# Substitutions in a minibinder against an F0F1-ATPase subunit

The target is an F0F1-ATPase subunit from Emticicia.

Target sequence: MQDDNNSNNRRTWLKFTQIGLQMIITIGLGTWFGYWLDTRSDSKTPVYTLILSLTSIGVSLYNVIRQLPKQ

Starting binder sequence: SPEEEMLELMEEVDETEDPEERKEKLAEVRRMMPFAGIQQEFFRFLMDFIAERYGPENRELIERFAEIGEELMDLRLEAMIELLKAELRNQ

Modelled complex:
């Protein structure tokens, strides 16, 4: 009967692996896009990079919080 | 069992009020979770890359933003811990 518990745990771990992988991709794309914008603007301060990096993390945080039970 | 150890660590994080001790316990949980440690290292790598490209006059600004990002990732880890606890207890 431990197989049933392992299947639920495995599904839960796969879910969190997927969320983690999505965050890595989101942060990478957000930071890269911001860096690209800063380079195109000839900026001496990486404003887009820093804002978009934090925004990407914030969006990921919000998506996790939305999945929490309301009660 | 590894799941019981992780739940115990998660509960220790909830009980820890000292910010420095709490961060150390979060680091232990992060090592047990898939991709959580890699995410933080990847973000730090990106910030270091940007610091190299933009010179020393931007270094302090970039570091402050990096610290904020790491705080947000810690908050996300805490939220993921709560979600994981709910999933494991709804067995």
């Amino acid at each position: 009967m431990q197989d049933d518990n392992n299947s639920n745990n495995r599904r839960t771990w796969l879910k969190f692996t997927q969320i983690g992988l999505q965050m890595i991709i989101t942060i990478g794309l957000g930071t890269w896009f911001g860096y690209w914008l800063d380079t195109r603007s000839d900026s001496k301060t990486p404003v887009y990079t820093l804002i978009l990096s934090l925004t990407s993390i914030g969006v990921s945080l919000y998506n996790v919080i939305r999945q929490l039970p309301k009660q | 069992s590894p799941e019981e150890e992780m739940l115990e660590l998660m509960e220790e994080v909830d009980e820890t009020e000292d910010p420095e001790e709490r961060k150390e316990k979060l680091a232990e949980v992060r090592r047990m979770m898939p991709f959580a440690g890699i995410q933080q290292e990847f973000f730090r790598f990106l910030m270091d890359f940007i610091a190299e490209r933009y010179g020393p006059e931007n270094r302090e600004l970039i570091e402050r933003f990096a610290e904020i990002g790491e705080e947000l990732m810690d908050l996300r880890l805490e939220a993921m811990i709560e979600l994981l606890k709910a999933e494991l207890r709804n067995q």

All structures and outcomes here are computed predictions, untested by experiment.

## Mutant 1

Q: What does F65Y do in the binder's fourth helix?

A: Predicted affinity holds steady, so the starting design stays. Tyrosine rests against target Leu50 and Leu54 just as phenylalanine does, and binder Arg53 gains a hydrogen bond to target Tyr35 without evident benefit.

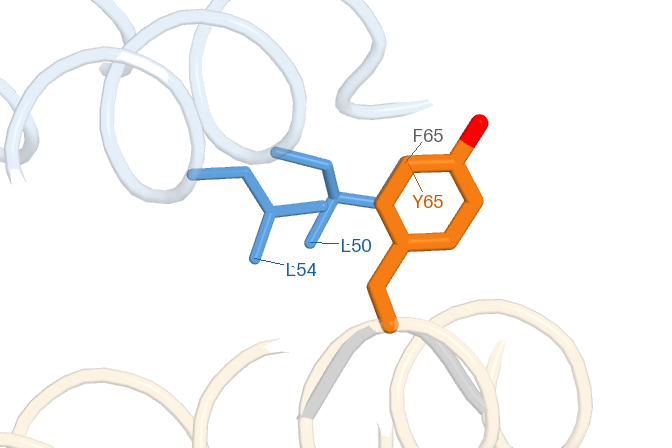
F65Y beside target Leu50 and Leu54, with the old side chain gray, the new one orange and target residues blue. Throughout, dashed lines are the polar contacts of just the one model drawn; the description keeps to bonds found in a majority of the models.

## Mutant 2

Q: What about L84F, near the end of that helix?

A: Predicted affinity increases, making this the best design so far. Leucine touches only target Phe16, whereas phenylalanine also reaches Thr12 and Trp13. The broader ring probably covers this aromatic patch more fully.

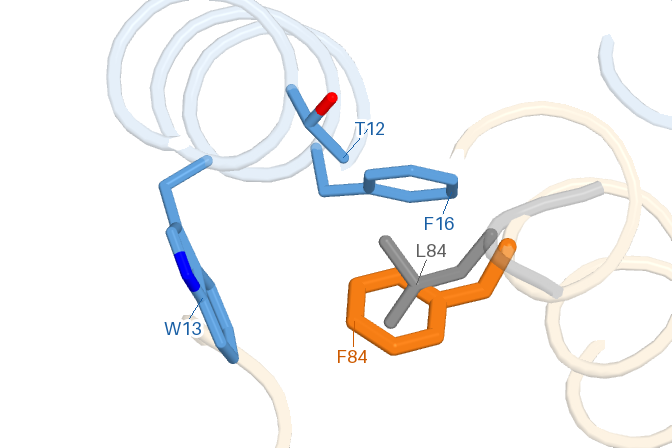
L84F with target Thr12, Trp13 and Phe16.

## Mutant 3

Q: How do Q39V in helix 3, and I62L and R76D in helix 4, fare together?

A: The modelled interaction gets weaker, and the mutant is dropped. Binder Val39 lacks glutamine's hydrogen bond to the target's Gly20 backbone, and Leu62 loses target Pro46. Asp76 gives up arginine's hydrogen bonds to target Ile19 and Ser60, along with its packing against Ser60 and Val64. A short, charged group may suit this largely nonpolar surface poorly, but no substitution can be blamed alone.

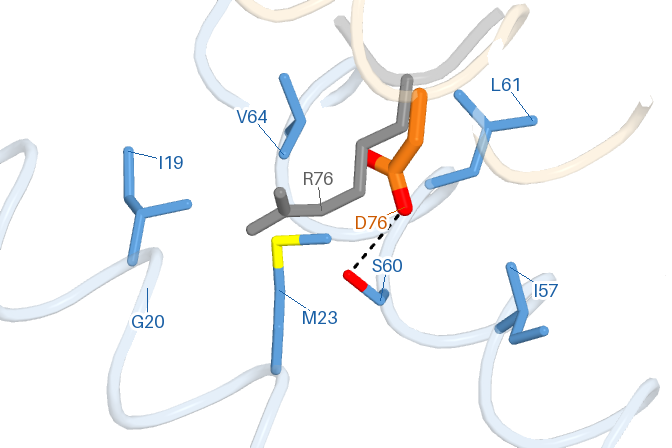
R76D with target Ile19, Met23, Ser60, Leu61 and Val64.

## Mutant 4

Q: What happens with R76H alone?

A: The modelled interaction gets stronger, and this becomes the best design so far. Histidine also forgoes arginine's hydrogen bonds, but keeps the packing against target Met23, Ser60, Leu61 and Val64. Binder Ile38 also picks up target Ile24. A compact, mostly uncharged ring may suit this site better than a charged side chain.

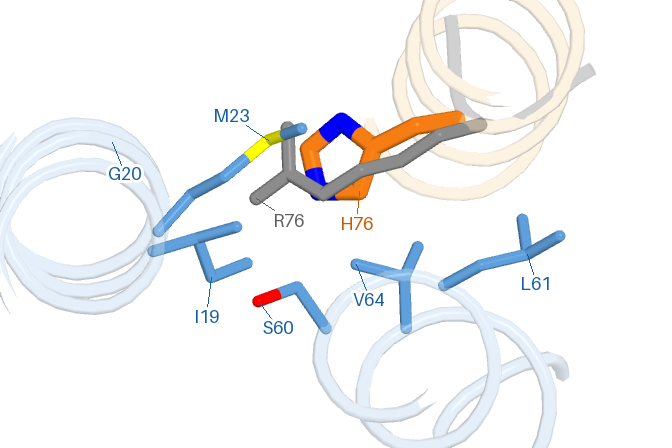
R76H with target Met23, Ser60, Leu61 and Val64.

## Mutant 5

Q: How does F65Y behave with binder Phe84 and His76 in place?

A: Predicted affinity is essentially unchanged, and the substitution is not kept. Either ring meets target Leu50 and Leu54, so the hydroxyl appears to add little.

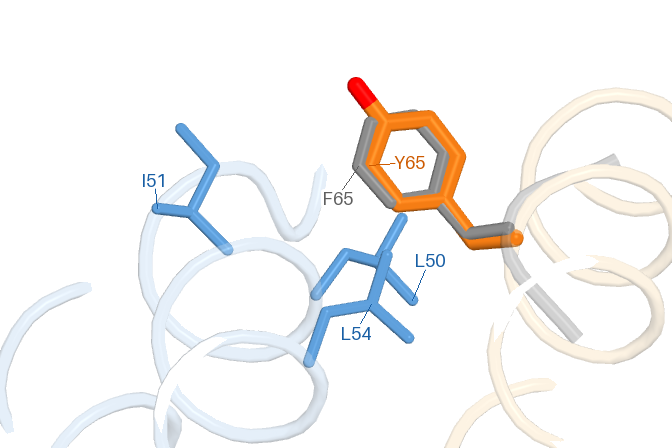
F65Y with target Leu50, Ile51 and Leu54.

## Mutant 6

Q: What comes of I50L in helix 3?

A: The modelled interaction stays about as strong, so isoleucine remains. Leucine keeps target Pro46 and Thr49 but trades target Tyr35 for target Leu50. Other binder residues gain and lose contacts, with Gln39 losing its hydrogen bond to target Gly20, and the changes seem to balance.

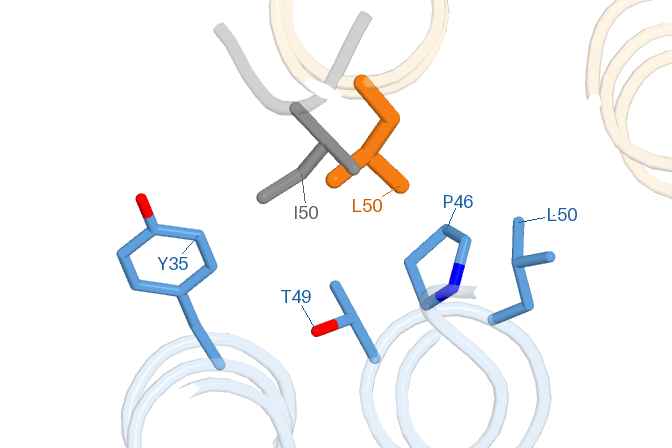
I50L with target Tyr35, Pro46, Thr49 and Leu50.

## Mutant 7

Q: Does the charge reversal R31E in helix 2 matter?

A: Predicted affinity hardly moves, and the mutant is set aside. Neither side chain makes lasting contact with the target, which probably explains the indifference.

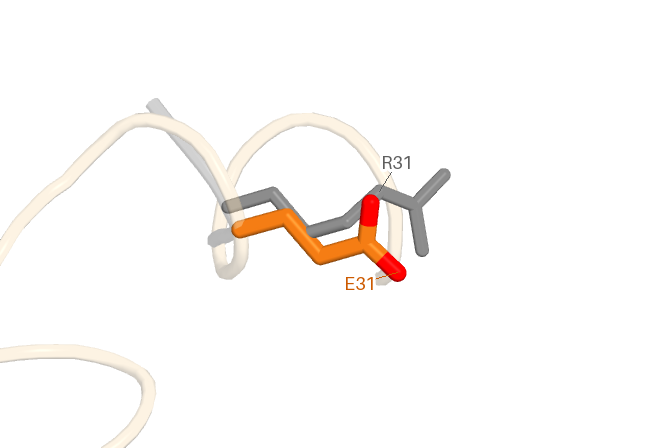
R31E, with no target residue near enough to draw.

## Mutant 8

Q: What follows from I68E in helix 4?

A: The modelled interaction is much the same, and isoleucine stays. Both residues touch target Leu54. Glutamate may offer its carbon stem to that leucine while its charge faces away.

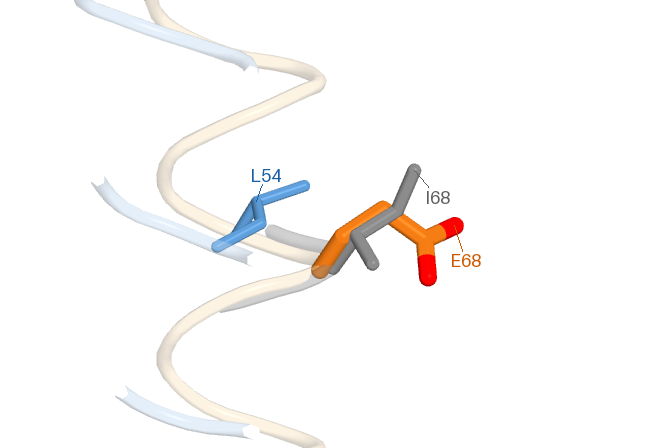
I68E beside target Leu54.

## Mutant 9

Q: What does E87D do at the end of helix 4?

A: It leaves predicted affinity level and is not adopted. Aspartate is shorter than glutamate, yet still forms the salt bridge to target Lys15, whose flexible side chain can probably adjust.

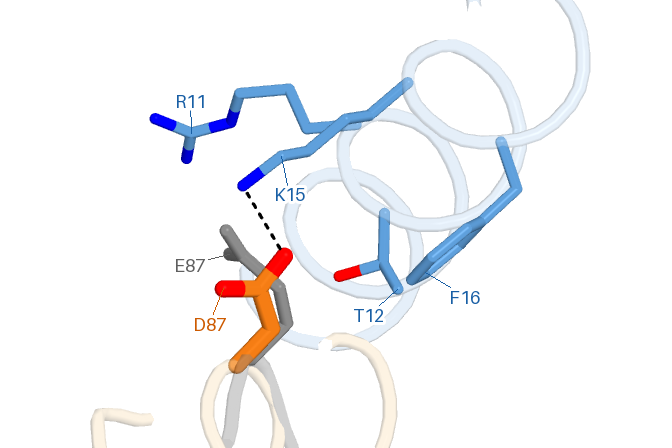
E87D with target Arg11, Thr12, Lys15 and Phe16.

## Mutant 10

Q: What happens when E28A, Q39E and F65Y are combined?

A: Predicted affinity increases, and all three are carried into the best design so far. Binder position 28, in helix 2, has no stable target contact either way. Glu39 keeps target Met23 and Ile24 but loses the hydrogen bond to Gly20, while Tyr65 keeps its leucine partners. Elsewhere, binder Pro34 gains target Phe16 and Arg53 packs against target Tyr35, while Ile38 loses target Ile24. These contacts offer no clear explanation, and although F65Y alone is neutral, the credit cannot be assigned.

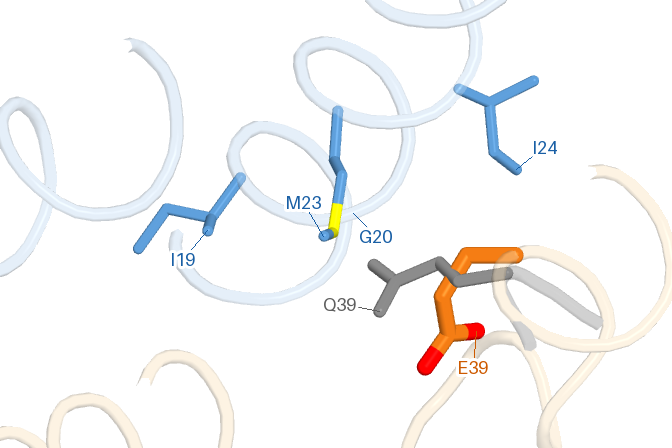
Q39E with target Ile19, Gly20, Met23 and Ile24.

## Mutant 11

Q: What is the effect of G69L, midway along helix 4?

A: Predicted affinity decreases, so glycine stays. Glycine only grazes target Leu54 and Ile57, and leucine packs against both. However, binder Pro34 loses target Phe16, and Phe35 loses target Thr17 and Leu21. Despite some new contacts elsewhere, the added bulk may shift the target away from this binder loop.

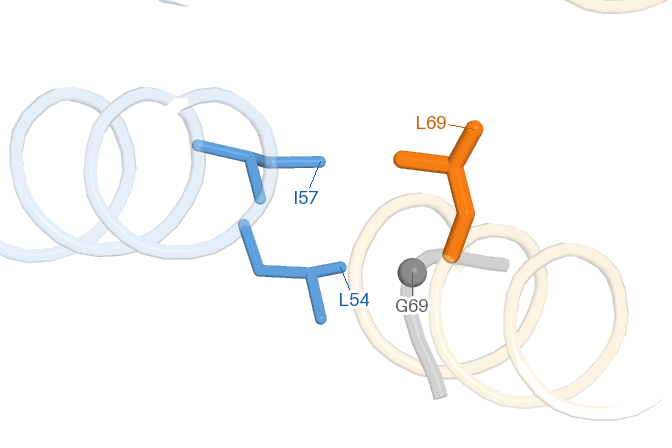
G69L with target Leu54 and Ile57.

## Mutant 12

Q: How does E87D fare in the present background?

A: The modelled interaction shows no real change, and glutamate is retained. Either acid again pairs with target Lys15, suggesting that this small difference in length matters little.

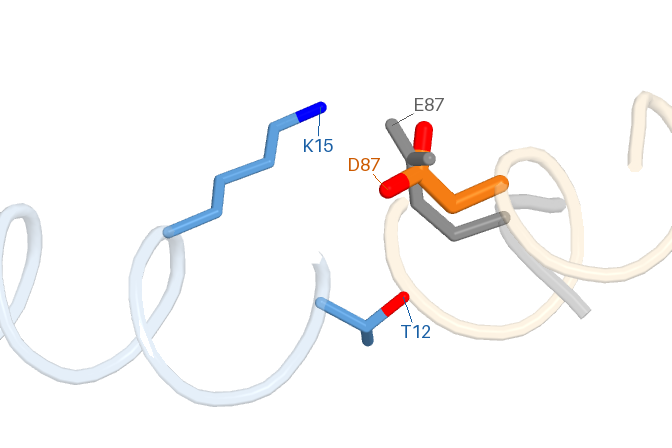
E87D with target Thr12 and Lys15.

## Mutant 13

Q: What does P34G do in the loop before helix 3?

A: It makes the modelled interaction weaker and is discarded. Proline lies against target Trp13, Phe16 and Thr17, while glycine holds no steady contact. The neighbouring binder Phe35 also loses target Thr17, Leu21 and Ile24. Proline probably supplies both a nonpolar surface and the stiffness that positions the loop.

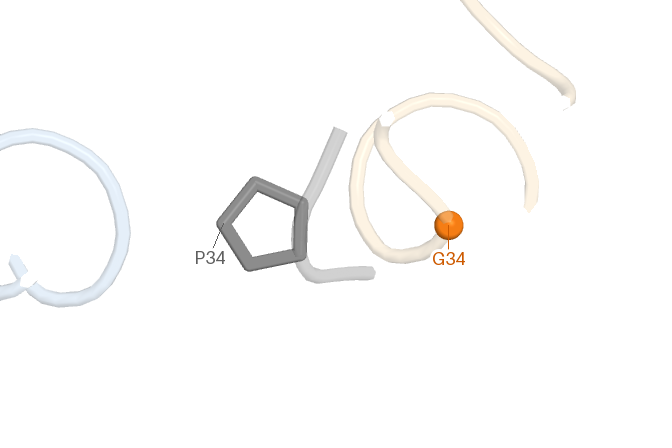
P34G, with the old binder laid onto the new pose and no target residue near enough to draw.

## Mutant 14

Q: What about F42Y and Y54N in helix 3, with L83Q in helix 4?

A: Predicted affinity decreases sharply, and none is kept. Binder Tyr42 holds target Ile24 and Gly28 but loses Ile27. Asn54 retains only target Pro46, giving up Tyr35, Lys44 and Thr45. Gln83 keeps target Phe16 and Leu68 but loses Gln67. Each substitution is more polar and sheds packing, so any of them could contribute.

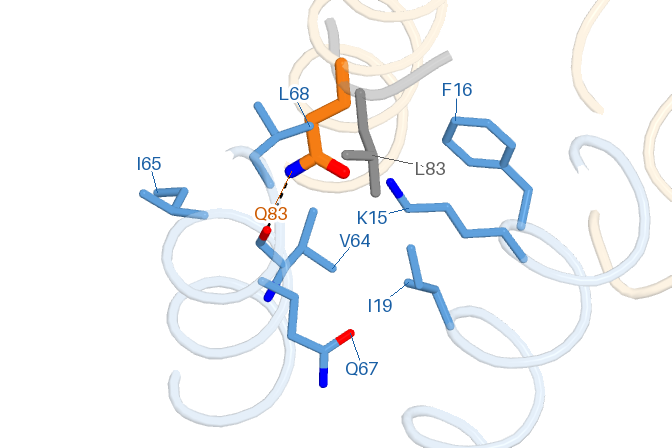
L83Q with target Phe16, Gln67 and Leu68.

## Mutant 15

Q: What results from L75A in helix 4?

A: Predicted affinity stays roughly where it is, and leucine remains. Alanine still touches target Leu61, so the rest of the leucine side chain seems to contribute little.

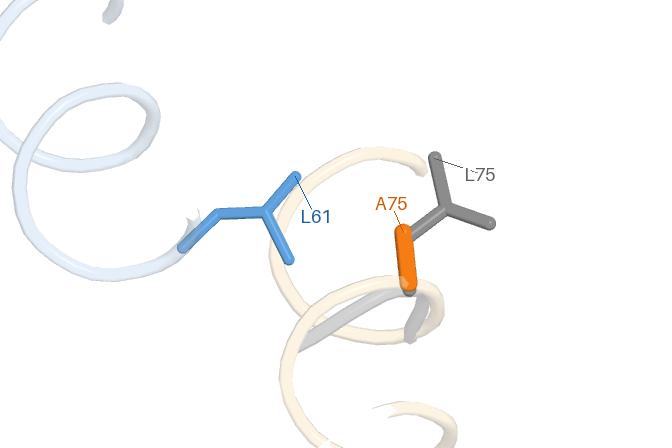
L75A beside target Leu61.

## Mutant 16

Q: How does the binder respond to E39K in helix 3, with A79D and E82Q in helix 4?

A: The modelled interaction gets much weaker, and the best design so far stands. Binder Lys39 keeps target Met23 and Ile24 with the opposite charge, and position 82 only brushes target Leu68 either way. Ala79 sits against target Val64, whereas Asp79 meets Leu68 instead. Binder Pro34 also loses target Phe16. An acid among nonpolar residues is a plausible cost, though the charge reversal may matter too.

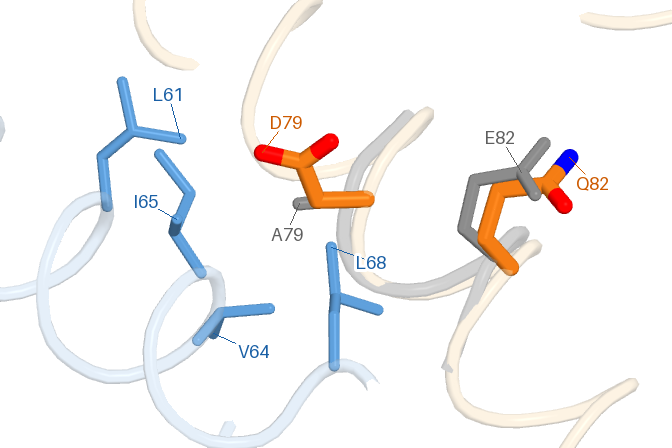
A79D and E82Q with target Leu61, Val64, Ile65 and Leu68.

## Mutant 17

Q: What do N58P, L72I and M73S do together in helix 4?

A: Predicted affinity decreases steeply, so the mutant is abandoned. Binder Pro58 still touches target Pro46 but cannot donate asparagine's hydrogen bond to the Lys44 backbone. Ile72 keeps target Ile57, while the small, polar Ser73 loses methionine's contacts with target Met23 and Ile57. Binder Met33 and Pro34 also lose contacts, though helix 3 gains some. The missing hydrogen bond and the lost packing are both plausible causes.

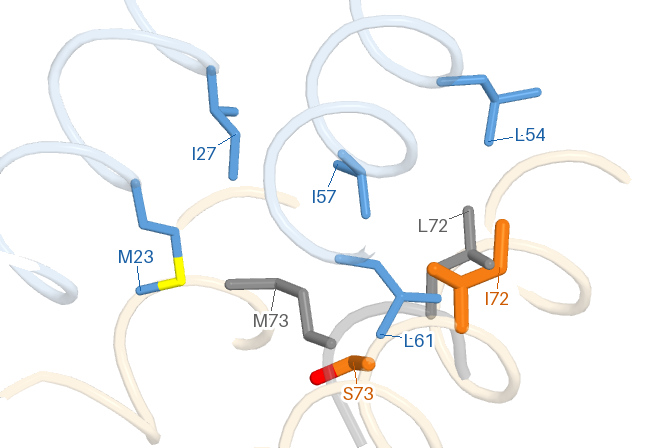
L72I and M73S with target Met23, Ile27, Leu54 and Ile57.

## Mutant 18

Q: What is the effect of F49D in helix 3, with L83F and L88F in helix 4?

A: The modelled interaction gets weaker, and these substitutions are left behind. Binder Asp49 loses phenylalanine's contact with target Tyr35. Phe83 keeps target Gln67 but exchanges Phe16 and Leu68 for Lys15. Phe88 reaches target Asn9, where leucine has no lasting partner. New contacts with polar residues probably fail to replace the nonpolar packing, though the effects cannot be separated.

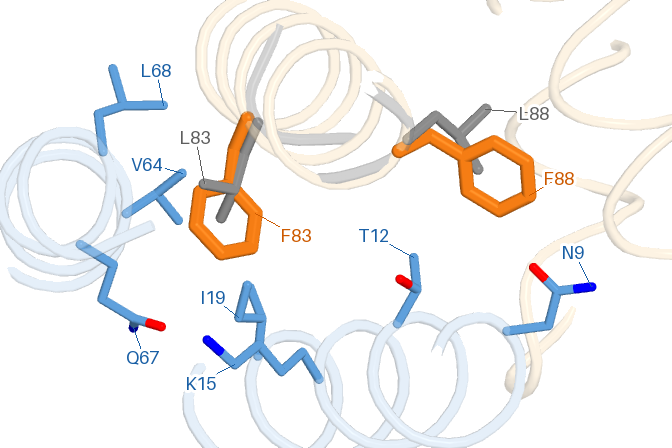
L83F and L88F with target Asn9, Lys15, Gln67 and Leu68.

## The resulting design

The best design overall is mutant 10, carrying E28A, Q39E, F65Y, R76H and L84F. Its predicted affinity is far higher than that of the starting design, and its interface is modelled with confidence.

Final binder sequence: SPEEEMLELMEEVDETEDPEERKEKLAAVRRMMPFAGIEQEFFRFLMDFIAERYGPENRELIERYAEIGEELMDLHLEAMIELFKAELRNQ

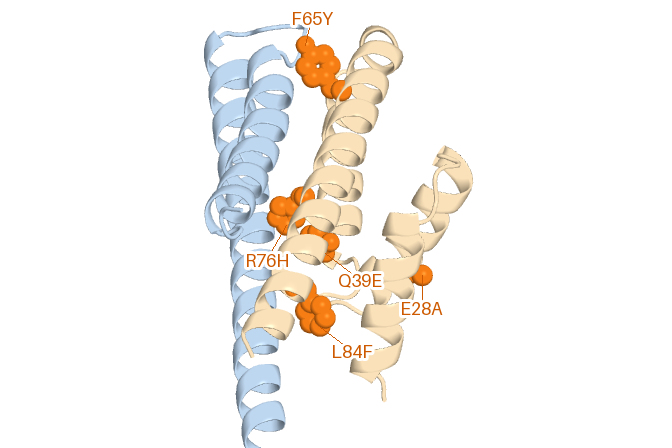
The final complex, with the target pale blue, the binder pale orange and the side chains that differ from the start as orange spheres.

## What this target wants from a binder

The predictions favor broad, mostly nonpolar packing from binder helices 3 and 4 and the loop before them. Single substitutions give the clearest guidance: an aromatic ring at binder position 84 against target Phe16, histidine over arginine at 76 against target Met23 and Val64, proline over glycine at 34, and glycine over leucine at 69.

Combined substitutions suggest, less firmly, keeping aromatic binder residues at 42, 49 and 54, the last two against target Tyr35. They also favor methionine at 73, alanine at 79, leucine at 83, and Asn58 for its hydrogen bond to the target backbone. Glutamate at 39 accompanies a predicted gain, while valine and lysine accompany losses.

The models accept either acid at binder position 87 opposite target Lys15, and tolerate the changes tried at 31, 50, 65, 68 and 75. They argue against loosening the loop, adding bulk at 69, and placing short polar or acidic side chains where the binder covers the target's nonpolar surface.